Engineer: The surface this nanobody covers is a largely helical face of an archaeal rubredoxin, with exposed hydrophobic side chains bordered by basic ones.

The target sequence is: MVLYQCQNCGYVSDYAVTVCPKCGSKNIKKFSGKEEKLIKKSRKTNYLHMKLTRFLVKIKKYAENGVKENLDPACVKIFKEVEHNCYESYQKIVAELQTHMKGKKWG

The starting nanobody is: QVQLQESGGGLVQAGGSLRLSCAASGRTDSIDIMAWFRQTPGKEREFVAAILLVGGGKLYADSVKGRLTISRGNAKNTVSLQMNVLKPDDTAVYYCAALSAEEGNYFQYWGQGTQVTVSS

The two are predicted to dock like this:
């Protein structure tokens, strides 16, 4: 299967188009099989990144609540470690999504 | 099923500031990203900035970094774009957009746009 992309606005079609349905441009690029695989794989990867961001924020919130409970130092240490790991993972995902927004990995 | 309404556009002199706002209504609880795009006639729509509604992570185009700031607005389901040190090249129609990852890997919802004009 071959993908087509408008070079004016970035619209991606899974079927042949001669005129971009979004912007009306005739400047359409036909992708090779390798390029097609990258675009399709990026769709799933972006979904998983977005799903993870929602979970990470929730896990971080539970960890914050555990710190506030302050039962003993060992528990607090674990909760703080989880909180930090969630923050780090969230920030890494944001940085990666920024590259996808600037690159050709959205479509 | 989600409606976006922009406001705050207008005419401003170079070096000036504007604050754009976008309010989302309808079934908004599944929205993952709200974003701003801009477009000048004859050119493609250009990414400006985005914010993840969960966690508040922010994304910026290189051309606007340091001058334009996206943030959550005071009202629920509202985002703002603070635009400082405006240049004539910032003249464009600014569009609010929203994406639900469950619905696909693209911005599904778009506002009608608000004109920003920066005079020299």
């Amino acid at each position: 299967m071959v993908l087509y992309q408008c070079q004016n606005c970035g619209y991606v079609s899974d079927y042949a188009v001669t005129v971009c349905p979004k912007c009306g441009s005739k400047n359409i690029k036909k992708f090779s099989g390798k390029e097609e695989k990258l675009i399709k794989k990026s769709r799933k990867t972006n979904y998983l990144h977005m799903k993870l961001t929602r979970f990470l924020v929730k896990i971080k919130k539970y960890a914050e609540n555990g710190v506030k409970e302050n039962l003993d130092p060992a528990c607090v240490k674990i909760f703080k470690e989880v909180e930090h790991n969630c923050y780090e993972s969230y920030q890494k995902i944001v940085a990666e999504l920024q590259t996808h927004m600037k690159g050709k990995k959205w479509g | 099923q989600v409606q976006l309404q922009e406001s705050g556009g207008g005419l401003v002199q170079a070096g000036g500031s504007l604050r754009l706002s976008c309010a989302a209504s309808g079934r908004t609880d599944s929205i993952d990203i709200m974003a701003w795009f801009r477009q000048t006639p004859g050119k493609e729509r250009e990414f400006v900035a985005a914010i993840l509604l969960v966690g508040g992570g922010k994304l910026y185009a290189d051309s606007v970094k340091g001058r334009l700031t996206i943030s959550r607005g005071n009202a629920k389901n509202t985002v703002s774009l603070q635009m400082n040190v405006l240049k004539p090249d910032d003249t464009a129609v600014y569009y609010c957009a929203a994406l639900s990852a469950e619905e696909g890997n693209y911005f599904q919802y778009w506002g009608q746009g608000t004109q920003v004009t920066v005079s020299s």

How do they meet?

Analyst: All structures here are predicted, and every verdict on binding is computed from them rather than measured. Numbering runs sequentially along each chain, with no antibody scheme. The binder's CDR1 lies against target Met50 and Arg54, and the CDR2 backbone hydrogen-bonds to target Tyr90. CDR3 covers target Asn46, Tyr47 and Trp106, while the framework reaches target Met101 and Lys102.

Engineer: What does the replacement G55N do in CDR2?

Analyst: It gives a far poorer predicted binder. Binder Gly55 only grazes target Val57 and Tyr90, but its neighbors hydrogen-bond to that tyrosine through their backbone. With asparagine, the nanobody cannot be placed reliably. The turn may need a conformation that glycine adopts more easily than other residues.

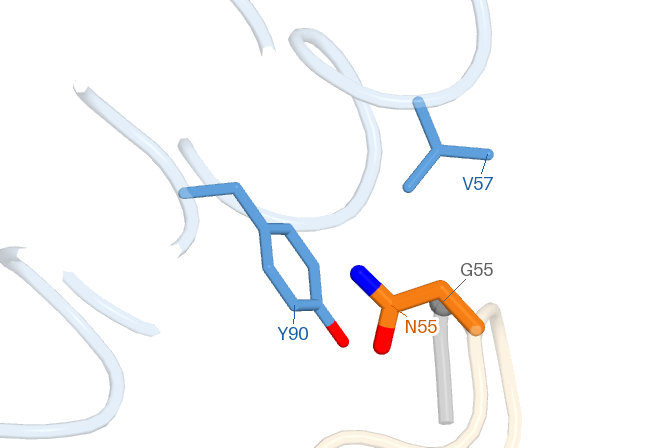
G55N on the earlier pose near target Val57 and Tyr90, with the old side chain gray, the new one orange and target residues blue. Here and below, any dashes link polar atoms that lie close in one sampled model; the text goes by what most predictions agree on, which may be fewer bonds.

Engineer: What about G55T together with L99Y?

Analyst: The pair is a predicted loss against the start. Binder Thr55 rests against target Tyr90, but the backbone hydrogen bonds from binder Val54 and Gly56 to that ring's hydroxyl disappear. In CDR3, Tyr99 meets target Trp106 as leucine did. A disturbed CDR2 turn is plausible, though either replacement could be responsible.

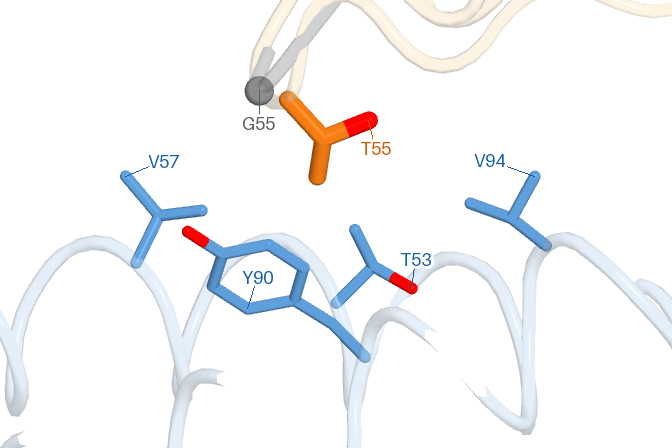
G55T, with the old binder laid onto the new pose, near target Thr53, Val57, Tyr90 and Val94.

Engineer: How does D29N fare in CDR1?

Analyst: Predicted binding is about the same, so the start remains the current lead. Both aspartate and asparagine only brush target Arg54, suggesting that the negative charge contributes little here.

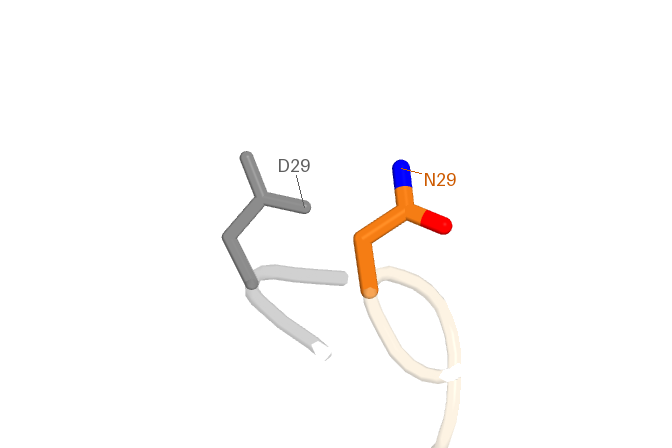
D29N, with no target residue close enough to be drawn.

Engineer: And S30W, next door?

Analyst: That is computed to be neutral and is not kept. Tryptophan, like serine, hardly reaches target Arg54, so its large ring apparently finds nothing to cover. A contact appears between framework Arg45 and target Cys9, without evident benefit.

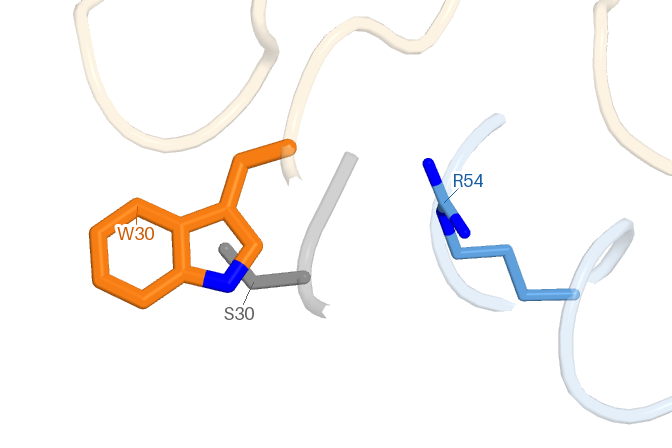
S30W beside target Arg54.

Engineer: What happens with G55Q?

Analyst: It brings a large predicted loss. Where glycine sat lightly beside target Val57 and Tyr90, glutamine leaves the complex without a dependable pose. A longer amide does no better than asparagine, which fits a turn that accommodates side chains poorly.

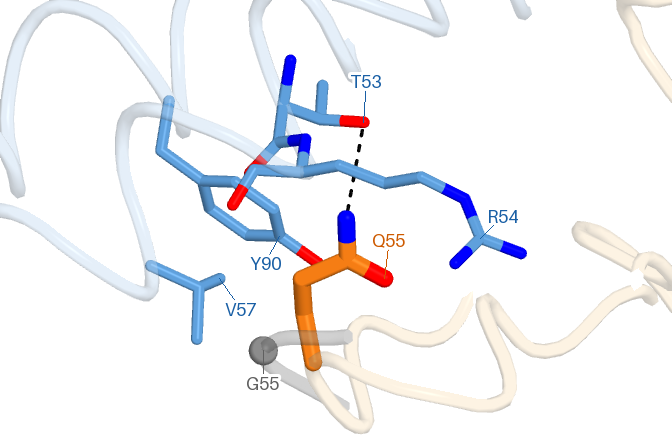
G55Q near target Thr53, Arg54, Val57 and Tyr90.

Engineer: How do D32T and N105G do together?

Analyst: They are computed to be unfavorable. Binder Thr32 still lies against target Met50, but a hydrogen bond replaces the aspartate's salt bridge to target Arg54. Binder Gly105 hydrogen-bonds to target Asn46 through its backbone, while giving up the asparagine's packing against target Arg43, Asn46 and Trp106. Both changes remove plausible sources of attraction, and this trial cannot separate them.

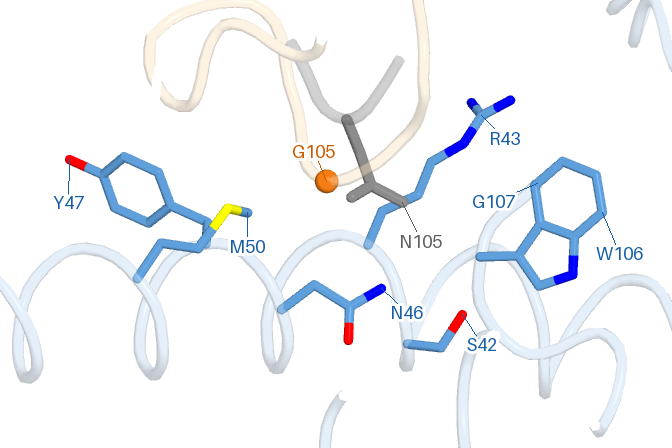
N105G among target Arg43, Asn46, Tyr47 and Trp106.

Engineer: What is the result of G55E?

Analyst: The variant is a poorer predicted binder, though the drop is smaller than with either amide. Glycine's light touch on target Val57 and Tyr90 gives way to an uncertain placement, so contacts cannot explain why glutamate costs less.

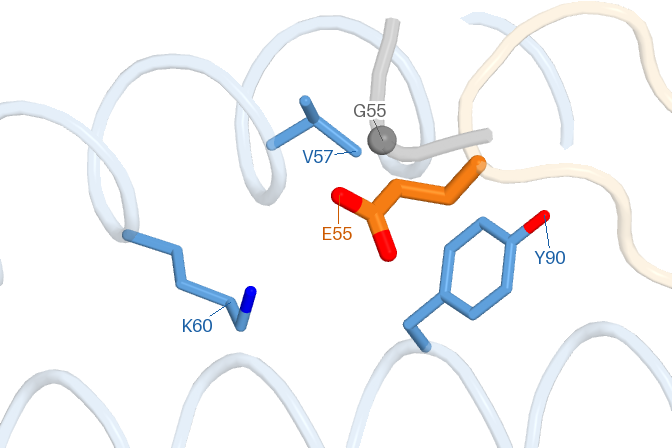
G55E near target Val57, Lys60 and Tyr90.

Engineer: And G57H combined with L99T?

Analyst: The predicted loss is large. In the current lead, the backbone of binder Gly57 hydrogen-bonds to target Tyr90, and binder Leu99 leans on target Trp106. The variant has no trustworthy pose. Histidine might crowd CDR2 against the helix, or the smaller, more polar threonine might cover the tryptophan poorly.

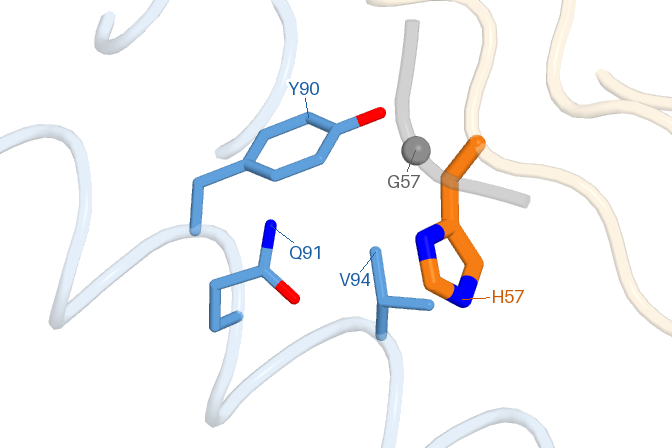
G57H near target Tyr90, Gln91 and Val94.

Engineer: What does G57V with E102N give?

Analyst: A far poorer predicted binder, so the start still stands. Besides binder Gly57's link to target Tyr90, this puts at risk binder Glu102's packing and hydrogen bond with target Tyr47, and removes the charge that pairs with target Lys51. No reliable arrangement emerges. Both trials replacing Gly57 go badly, but neither isolates it.

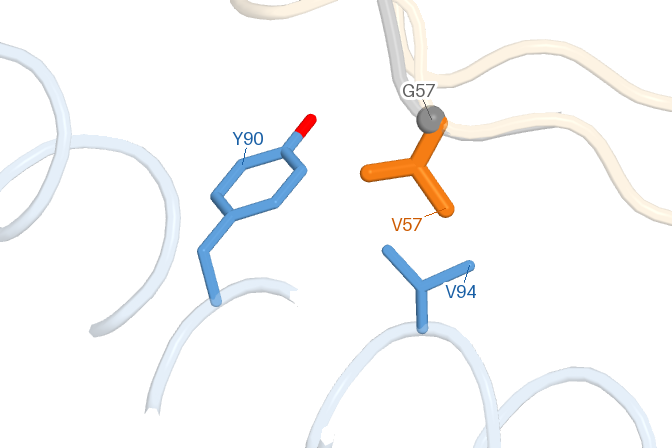
G57V on the earlier pose beside target Tyr90 and Val94.

Engineer: How does F107W in CDR3 compare?

Analyst: It is a better predicted binder and becomes the current lead. Binder Trp107 sits against target Met101 as phenylalanine did, and binder Asn105 gains a backbone hydrogen bond to target Trp106. Methionine packs well against aromatic faces, and the larger ring may fill this space better while settling the nearby loop.

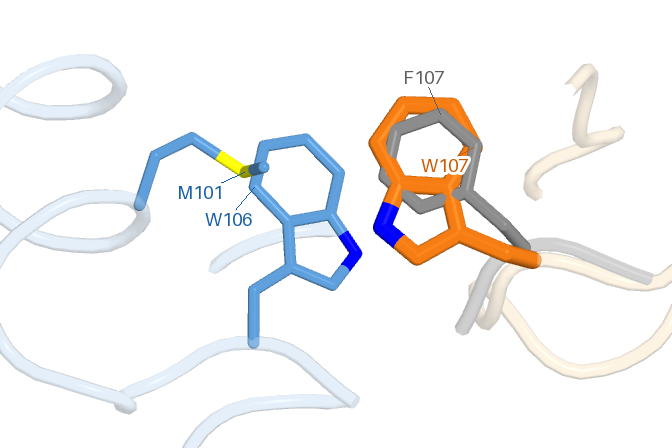
F107W, with the old binder laid onto the new pose, beside target Met101 and Trp106.

Engineer: On that background, what does Y106D do?

Analyst: It makes no appreciable predicted difference and is dropped. Binder Tyr106 touched target Val12, whereas aspartate touches target Tyr11. Binder Trp107 gains a backbone hydrogen bond to target Lys22, but framework contacts with target Asn8 and Cys9 go. These shifts may offset each other.

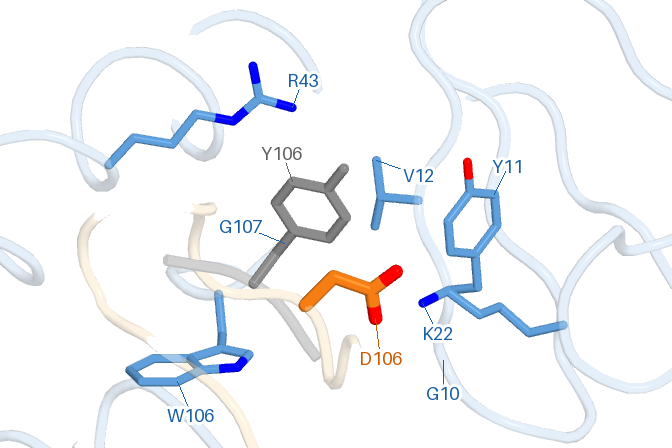
Y106D near target Tyr11, Val12, Lys22 and Arg43.

Engineer: What about I33K in CDR1?

Analyst: It is computed to be strongly unfavorable. Binder Ile33 lies against target Met50, and with lysine the binding mode becomes uncertain. The likely cause is a charge placed on a hydrophobic patch, where it would shed water without finding an acidic partner.

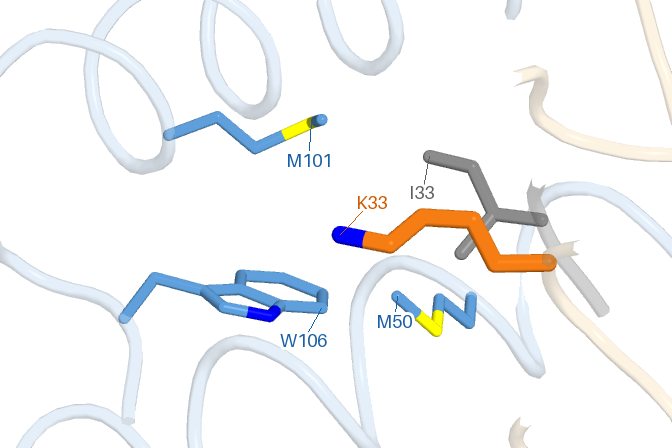
I33K near target Met50, Met101 and Trp106.

Engineer: And the pair S30D and Y106I?

Analyst: Predicted binding stays level, and neither is retained. Binder Asp30 remains at the fringe of target Arg54, as serine was, and forms no salt bridge. Binder Ile106 trades the tyrosine's contact with target Val12 for target Gly10 and Gly107, apparently an even exchange.

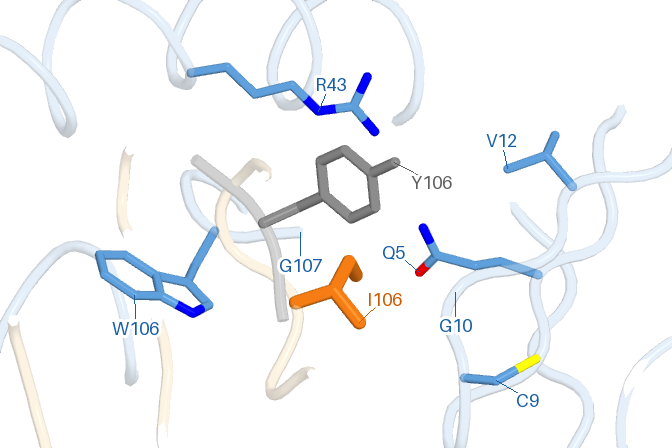
Y106I near target Gly10, Val12, Trp106 and Gly107.

Engineer: What comes of S30T?

Analyst: There is neither a predicted gain nor a loss, and the current lead holds. Serine's faint touch on target Arg54 gives way to no consistent contact. Binder Arg45 and Leu59 also lose contacts with target Asn8 and Val94, respectively, at little apparent cost. Binder position 30 seems to lie outside the working interface.

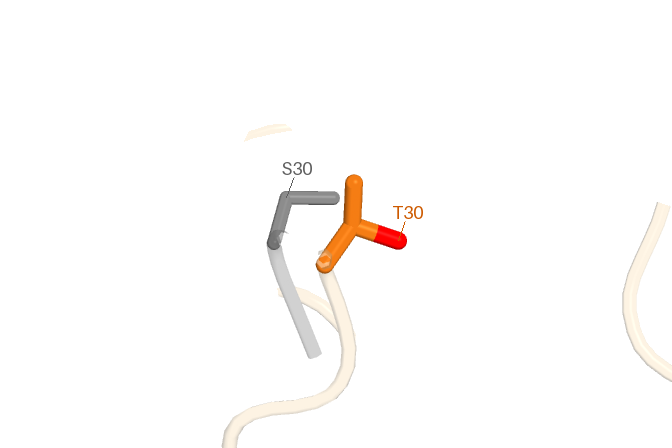
S30T, with no target residue near enough to show.

Engineer: How does V54A fare in CDR2?

Analyst: It yields a predicted gain and joins F107W in the current lead. Alanine gives up valine's contact with target Val57, but keeps the packing against target Arg54 and the backbone hydrogen bond to target Tyr90. Elsewhere, binder Asp29 gains a backbone hydrogen bond to target Arg54, and binder Arg45 bonds to target Asn8. Binder Tyr106 shifts from target Val12 to Tyr11, while binder Phe47 leaves target Met101. The smaller side chain may let the loops seat more comfortably.

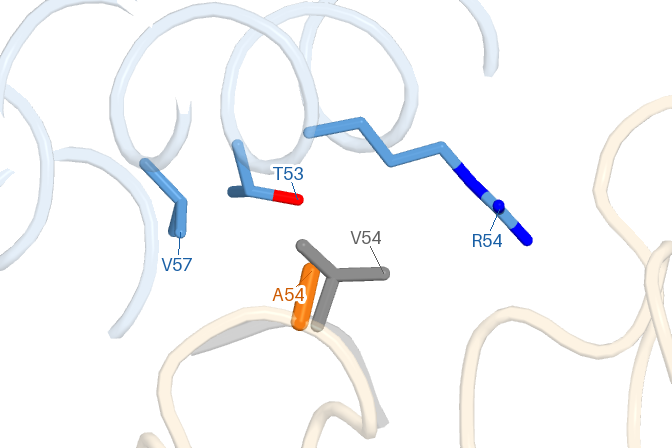
V54A beside target Thr53, Arg54 and Val57.

Engineer: What does Y106F change?

Analyst: Very little in predicted binding, so tyrosine stays. Phenylalanine keeps the contact with target Tyr11 and adds target Gly10, while binder Glu44 and Leu99 part from target Gln7 and Met50, respectively. The hydroxyl appears dispensable.

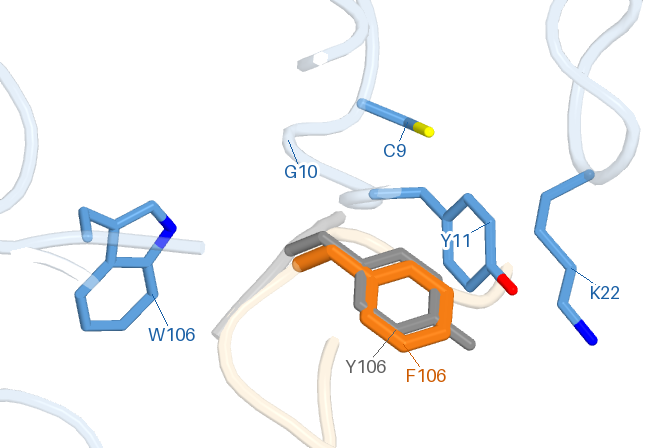
Y106F near target Cys9, Gly10, Tyr11 and Lys22.

Engineer: And I33M together with Y106W?

Analyst: The combination is computed to be favorable, and both enter the current lead. Binder Met33 retains isoleucine's contact with target Met50 and also reaches target Trp106, as a flexible, nonpolar chain can. The binder's new Trp106 lies on target Val12 and Gly107 instead of Tyr11. Binder Phe47 regains target Met101 as binder Leu59 loses it, and binder Leu52 moves from target Thr53 to Leu97. Better hydrophobic coverage is a reasonable inference, but neither replacement can take the credit alone.

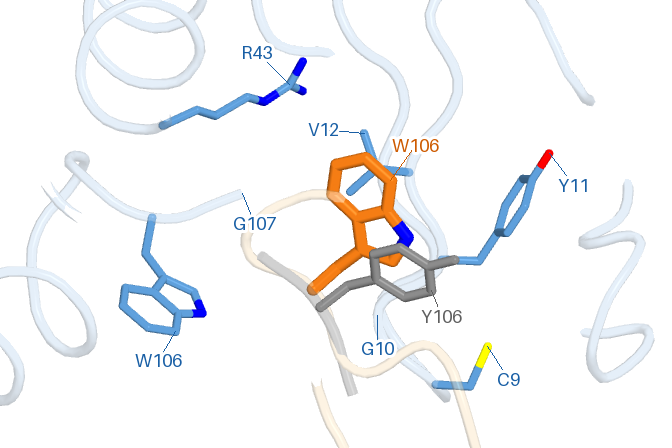
Y106W among target Tyr11, Val12, Trp106 and Gly107.

Engineer: What is the effect of L59P?

Analyst: It is an equivalent predicted binder and is not carried forward. Proline preserves leucine's contacts with target Leu97 and Gln98 and adds target Met101. Binder Met33 also reaches that methionine, and binder Tyr60 meets target Lys102. The backbone seems to tolerate proline here, but the extra contacts bring no computed advantage.

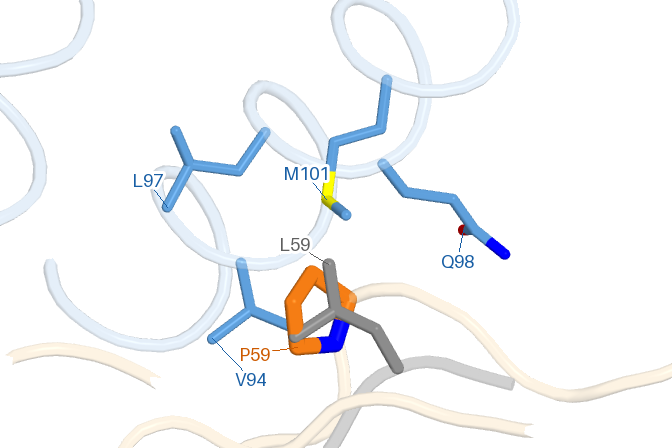
L59P beside target Val94, Leu97, Gln98 and Met101.

Engineer: How about L99N in CDR3?

Analyst: That causes a large predicted loss. Binder Leu99 nestles against target Met50 and Trp106, whereas asparagine only skims the methionine. Binder Asp29 loses its bond to target Arg54, and binder Glu102 its packing against target Tyr47. New contacts, such as binder Phe37 with target Met101, do not compensate. A polar amide is probably a poor cover for this hydrophobic patch.

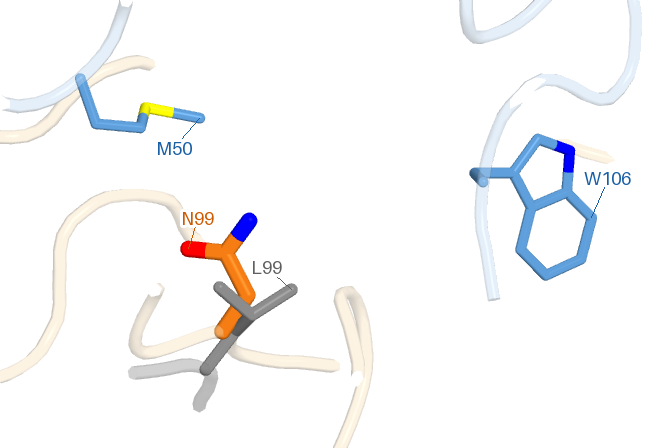
L99N beside target Met50 and Trp106.

Engineer: Which design is best overall?

Analyst: The one carrying I33M, V54A, Y106W and F107W. It is a far better predicted binder than the start, with a confidently modelled interface.

Its sequence is: QVQLQESGGGLVQAGGSLRLSCAASGRTDSIDMMAWFRQTPGKEREFVAAILLAGGGKLYADSVKGRLTISRGNAKNTVSLQMNVLKPDDTAVYYCAALSAEEGNWWQYWGQGTQVTVSS

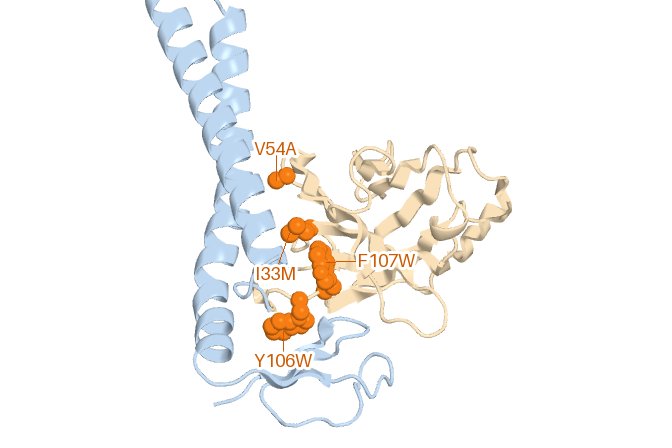
The whole final complex, with the target pale blue, the binder pale orange and side chains that differ from the start as orange spheres.

Engineer: What does this target want from a binder?

Analyst: The predictions favor nonpolar cover for target Met50, Met101 and Trp106. On the binder, that means leucine at 99, tryptophan at 107 and a hydrophobic residue at 33, where methionine does well in company with tryptophan at 106. They disfavor lysine at 33 and asparagine at 99.

They also favor a compact CDR2 whose backbone can hydrogen-bond to target Tyr90, with alanine at binder position 54 and glycine at 55. Every variant replacing Gly55 is a predicted loss. Binder Gly57 looks worth keeping too, although that evidence comes from paired replacements.

The same caution applies to the polar border, where the predictions favor keeping binder Asp32 against target Arg54, binder Asn105 against target Asn46, and binder Glu102 against target Tyr47. The replacements tried at binder positions 29, 30 and 59, and most at 106, leave predicted binding about level, so an added contact alone is no reason to expect a gain.